User: The target is a BON domain-containing protein from Rhizobium, possibly a single domain of it: MFMSILPAGGIVGAQMAGLRAAVSSAIAYAAGLEDARISVTEDSGVIYLDGSAPSLRVLETAIGVARDIAGNAICNRIEPAY
The starting design is a 71-residue minibinder: SSEELFKAIEEVQAKIAAETMKAAKSGKSLEEIEKIMKKKAEKIDDPEAKEGFLMVFELLIPYLERKQKNQ
Where do they meet?

Advisor: None of these binders has been made or tested, so structures and outcomes alike are computed. Binder helices 1 and 3 lie against a target helix rich in small residues, from Ala14 to Tyr29. Helix 3 also reaches target Val65, Asp68 and Ile69. Each candidate carries swaps in the binder and is compared with the reference, the best design so far.

User: What about Ala18Ile with Val56Phe? Ala18's backbone hydrogen-bonds to target Ser25, and Val56 rests on target Gly18.

Advisor: The pair is predicted to be very damaging. No reliable bound arrangement emerges, perhaps because larger side chains hold the closely fitting helices apart.

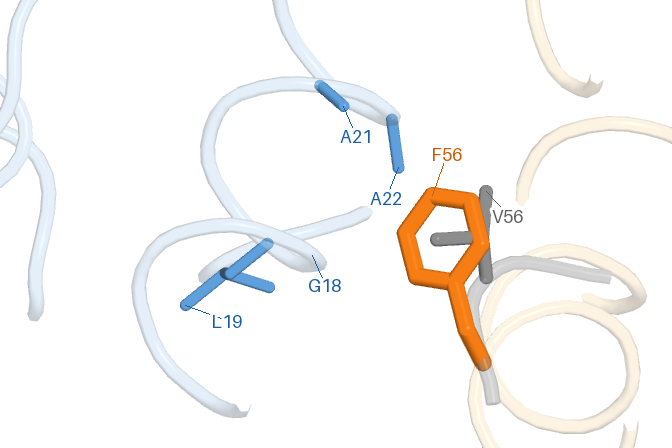
Val56Phe overlaid on the reference pose near target Gly18, Leu19 and Ala22, with the old side chain gray, the new orange and target residues blue. Only one of the repeated predictions is pictured each time, with dashes for its possible hydrogen bonds; the discussion ignores those that don't recur across predictions.

User: And Met21Gln with Tyr63Asp? Met21 contacts target Ser25, Ala26 and Tyr29; Tyr63 covers target Ala26, Val65, Asp68 and Ile69.

Advisor: This comes out far behind in the prediction, with no dependable placement. Polar replacements probably suit these largely nonpolar patches poorly, and aspartate may repel target Asp68.

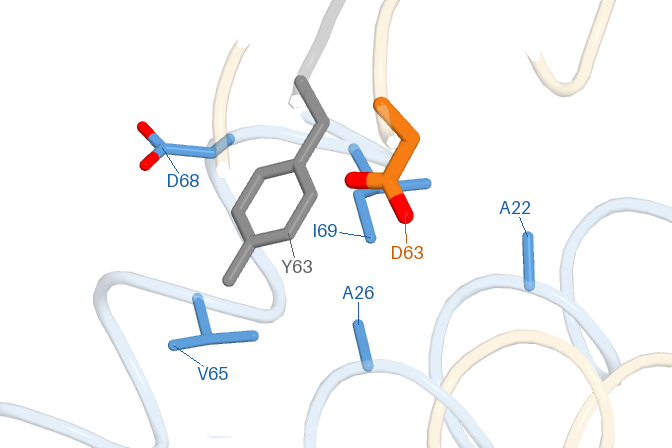
Tyr63Asp overlaid on the reference pose near target Val65, Asp68 and Ile69.

User: Suppose that tyrosine changes through Tyr63Gln, alongside Phe6Lys? Phe6 grazes target Gly9 and Gly10.

Advisor: The modelled interface deteriorates sharply, and the binder's position becomes uncertain. Losing two aromatic rings likely removes useful hydrophobic surface.

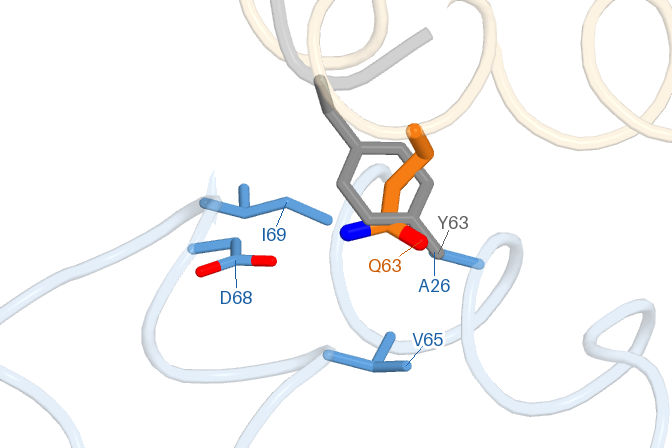
Tyr63Gln beside target Ala26, Val65, Asp68 and Ile69.

User: How do Ala17Lys and Leu59Asn fare? Ala17 sits against target Ala21, and Leu59 against target Leu19 and Ala22.

Advisor: The candidate is predicted to bind much more weakly and has no convincing pose. Both swaps may bury polar groups without hydrogen-bonding partners.

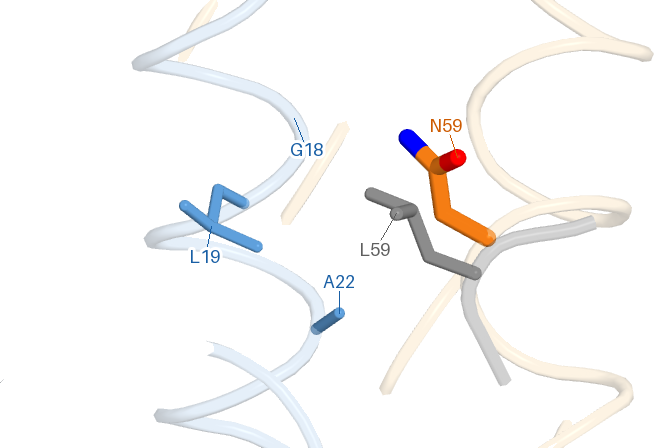
Leu59Asn overlaid on the reference pose near target Gly18, Leu19 and Ala22.

User: What of Leu30Pro and Lys38Glu, in helix 2? Neither original residue consistently touches the target.

Advisor: They come out ahead in the prediction, and both enter the reference. Neither new residue makes a lasting contact, though binder Met55 gains one with target Ala14. Any benefit is probably indirect, through the binder's own fold.

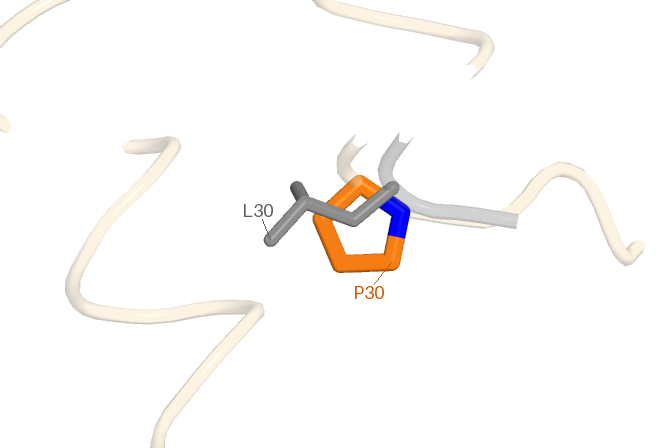
Leu30Pro, with no target residue close enough to show.

User: What happens with Ala14Lys and Leu59Gly? Ala14 brushes target Ala21 and Ser25, while Leu59 meets target Leu19 and Ala22.

Advisor: Predicted binding is far weaker, with no trustworthy pose. Glycine removes the leucine's packing and may loosen helix 3, while lysine may crowd the interface.

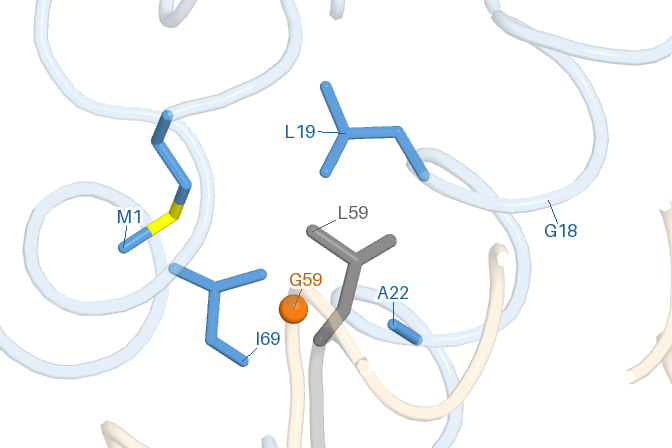
Leu59Gly near target Gly18, Leu19 and Ala22.

User: And Phe6Ser with Tyr63Phe? In this reference, Phe6 lies on target Gly13, Ala14 and Ala17, and Tyr63 on target Ala26, Asp68 and Ile69.

Advisor: These swaps are predicted to be damaging. Phe63 keeps those contacts and adds target Val65, whereas Ser6 has no stable partner. That suggests the missing ring at position 6 is the cost, although neither swap is seen alone.

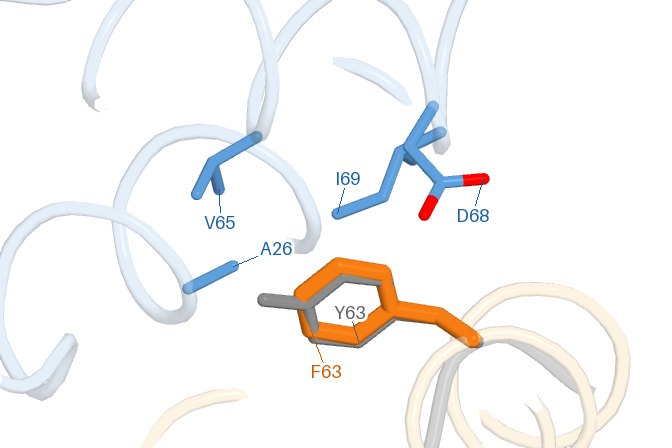
Tyr63Phe against target Ala26, Val65, Asp68 and Ile69.

User: What if that ring grows through Phe6Trp, while Met21Gly removes the side chain touching target Ser25, Ala26 and Tyr29?

Advisor: The candidate falls far behind in the prediction and cannot be placed reliably. Glycine plausibly leaves a gap, but tryptophan may also fit poorly.

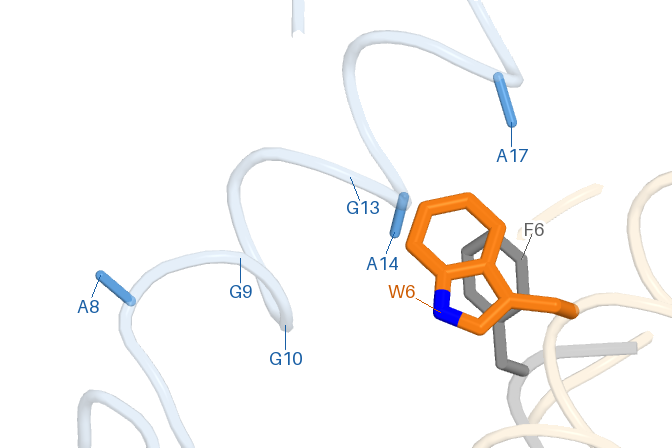
Phe6Trp near target Gly13, Ala14 and Ala17.

User: How about Lys7Arg and Glu10Val? Lys7 has no regular target partner, and Glu10 only skims target Ala17.

Advisor: The modelled interface deteriorates. Arg7 still lacks a partner and Val10 skims the same alanine, so the contacts do not explain why.

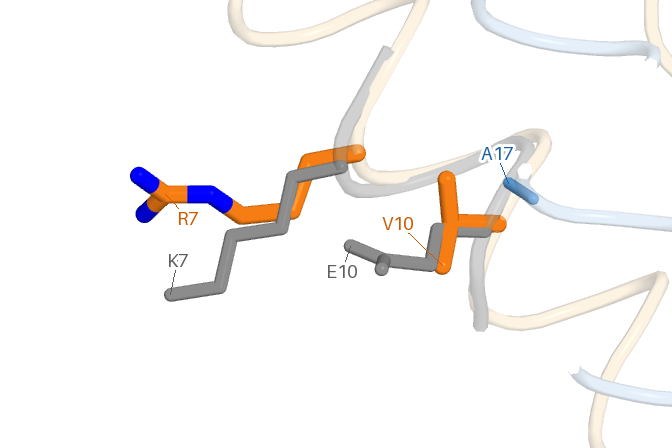
Glu10Val and Lys7Arg with target Ala17.

User: Take Ala18Thr with Met55Gly. Ala18 has its backbone bond to target Ser25, and Met55 touches target Ile11, Ala14 and Gln15.

Advisor: This candidate is predicted to bind more weakly. Thr18 leans on target Tyr29 instead of making that bond, and Gly55 loses the methionine's contacts. The new packing apparently fails to cover those losses.

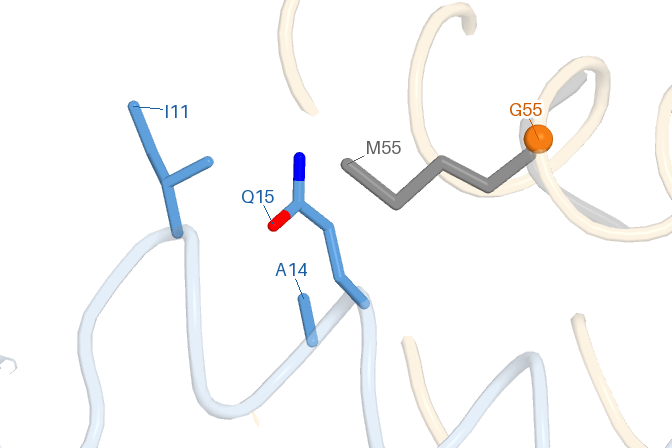
Met55Gly beside target Ile11, Ala14 and Gln15.

User: What about Met21Trp, facing target Ser25, Ala26 and Tyr29, with Leu59Phe, facing target Leu19 and Ala22?

Advisor: Together they are predicted to be highly damaging. Trp21 keeps the same partners, but Phe59 trades target Ala22 for Gly18 and the binder shifts. Binder Lys25 gains a hydrogen bond to the backbone of target Tyr29, while binder Ala18, Lys22 and Tyr63 lose their links to target Ser25, Tyr29 and Ala26, respectively. The rings seem too bulky for the original fit.

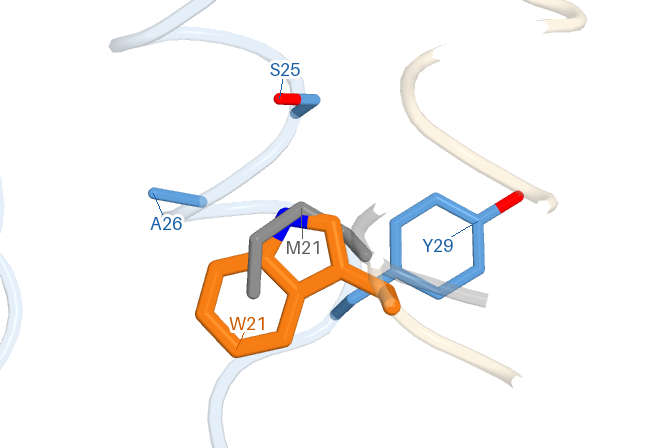
Met21Trp against target Ser25, Ala26 and Tyr29.

User: And Lys22Gln with Arg66His? Lys22 lies along target Tyr29; Arg66 forms a salt bridge with target Asp68 and hydrogen-bonds to its backbone.

Advisor: The prediction puts this behind the reference. Gln22 still meets the tyrosine, but His66 loses both interactions, probably because histidine is shorter and mostly uncharged.

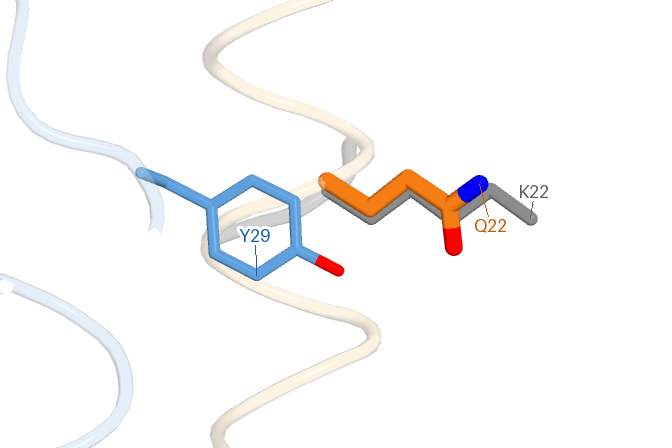
Lys22Gln beside target Tyr29.

User: What do Ala14Asn and Lys15Ile do? Ala14 lightly touches target Ala21 and Ser25, and Lys15 makes no persistent contact.

Advisor: The modelled interface deteriorates severely, leaving no credible pose. As with lysine earlier, position 14 may lack room for a larger polar residue, though the companion swap could contribute.

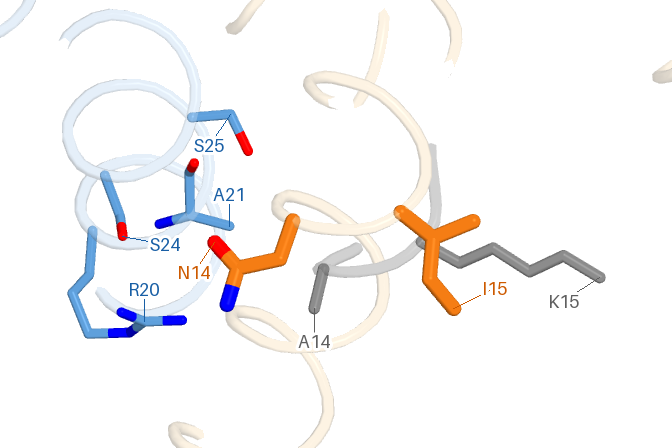
Lys15Ile and Ala14Asn overlaid on the reference pose near target Arg20, Ala21, Ser24 and Ser25.

User: Consider Ala18Arg, at the backbone bond to target Ser25, with Lys25Leu, where lysine rests on target Tyr29.

Advisor: Much weaker binding is predicted. Arg18 keeps the bond and Leu25 still touches the tyrosine, so the contacts leave this drop unexplained.

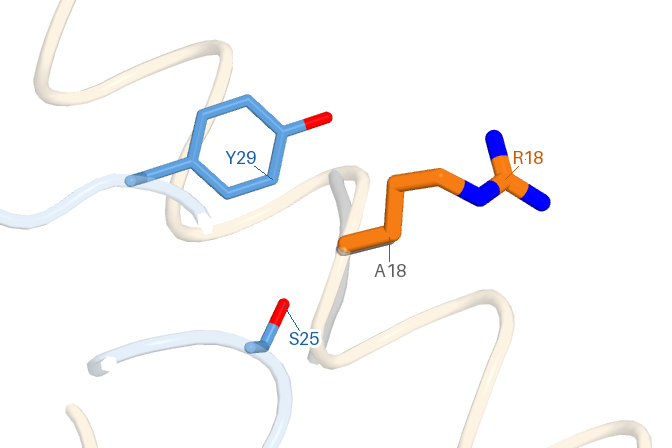
Ala18Arg near target Ser25 and Tyr29.

User: How about Phe57Leu and Pro62Asn, in helix 3? Neither original residue has a consistent target contact.

Advisor: The pair is predicted to be advantageous and joins the reference. The new residues also lack regular target partners. Elsewhere, binder Ala17 gains a backbone hydrogen bond to target Ser25, and binder Met55 loses target Ala14. Proline interrupts helical hydrogen bonding, so replacing it may settle helix 3, but either swap could be responsible.

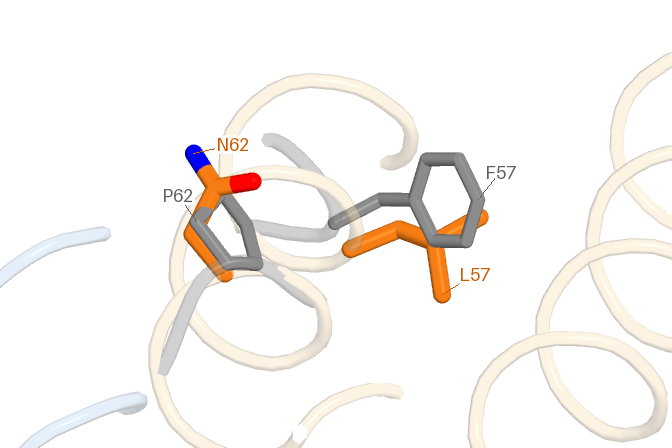
Phe57Leu and Pro62Asn, with no target residue close enough to show.

User: And Met21Leu with Glu58Met? Met21 still spans target Ser25, Ala26 and Tyr29, while Glu58 has no stable target partner.

Advisor: This lands far behind in the prediction. Leu21 retains those neighbours, Met58 finds no lasting contact, and binder Glu51 picks up target Met3. Those contacts offer no clear cause.

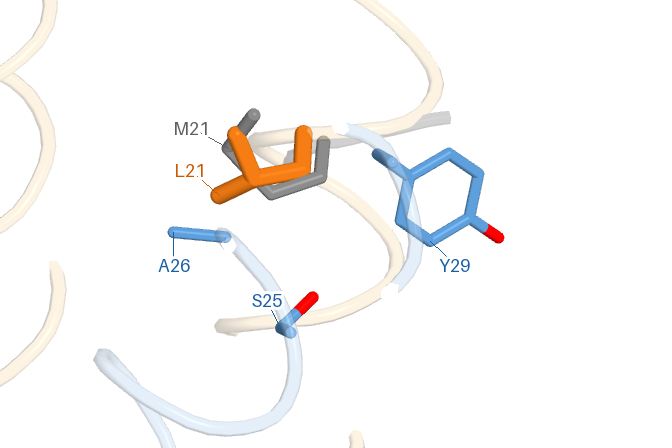
Met21Leu against target Ser25, Ala26 and Tyr29.

User: What about Met21Phe on that same patch, with Leu59Tyr where leucine meets target Leu19 and Ala22?

Advisor: The swaps are predicted to be strongly damaging, and the bound arrangement is uncertain. Rigid rings may again fit badly where methionine and leucine sit.

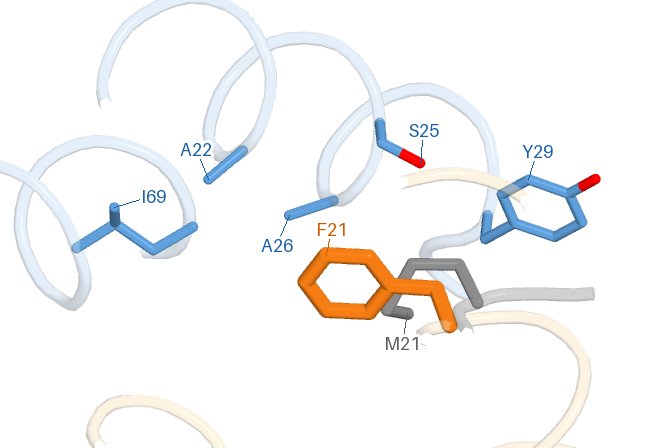
Met21Phe near target Ser25, Ala26 and Tyr29.

User: Which design is best overall?

Advisor: The one carrying Leu30Pro, Lys38Glu, Phe57Leu and Pro62Asn, which comes out far ahead of the start in the prediction: SSEELFKAIEEVQAKIAAETMKAAKSGKSPEEIEKIMEKKAEKIDDPEAKEGFLMVLELLINYLERKQKNQ

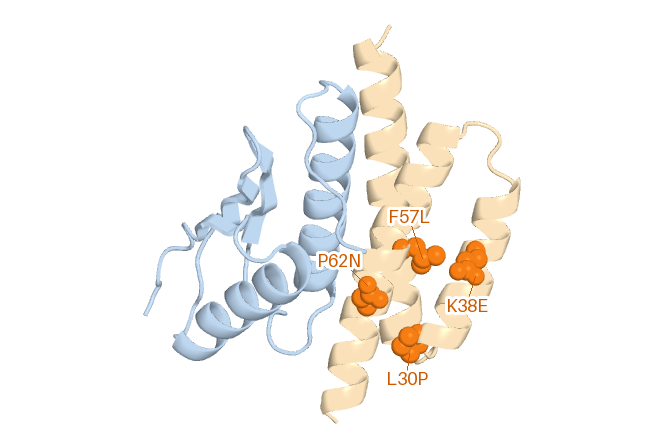
The final complex, with the target pale blue, the binder pale orange and side chains changed from the start as orange spheres.

User: So what does this target want from a binder?

Advisor: The predictions favor a close, mostly hydrophobic fit around its helix of small residues. Because the swaps come in pairs, preferences at single positions are inferences.

At the centre, they favor the binder's flexible Met21 against target Ser25, Ala26 and Tyr29, and aliphatic Leu59 against target Leu19 and Ala22, supported by binder Met55, Val56 and Leu60. Alanine appears to suit binder positions 14, 17 and 18, where the helices approach closely. Aromatic rings are favored toward the ends, with binder Phe6 over target Gly13, Ala14 and Ala17, and binder Tyr63 reaching target Val65 and Ile69.

Polar residues complete the modelled interface. Binder Gln13 hydrogen-bonds to the target backbone, binder Lys22 and Lys25 lie against target Tyr29, and the binder's long, positive Arg66 pairs with target Asp68.

The predictions argue against enlarging the alanines, replacing Met21 even with leucine, putting glycine, polar or aromatic residues at position 59, or stripping the rings from positions 6 and 63. They favor keeping the contact face intact and adjusting the helices behind it.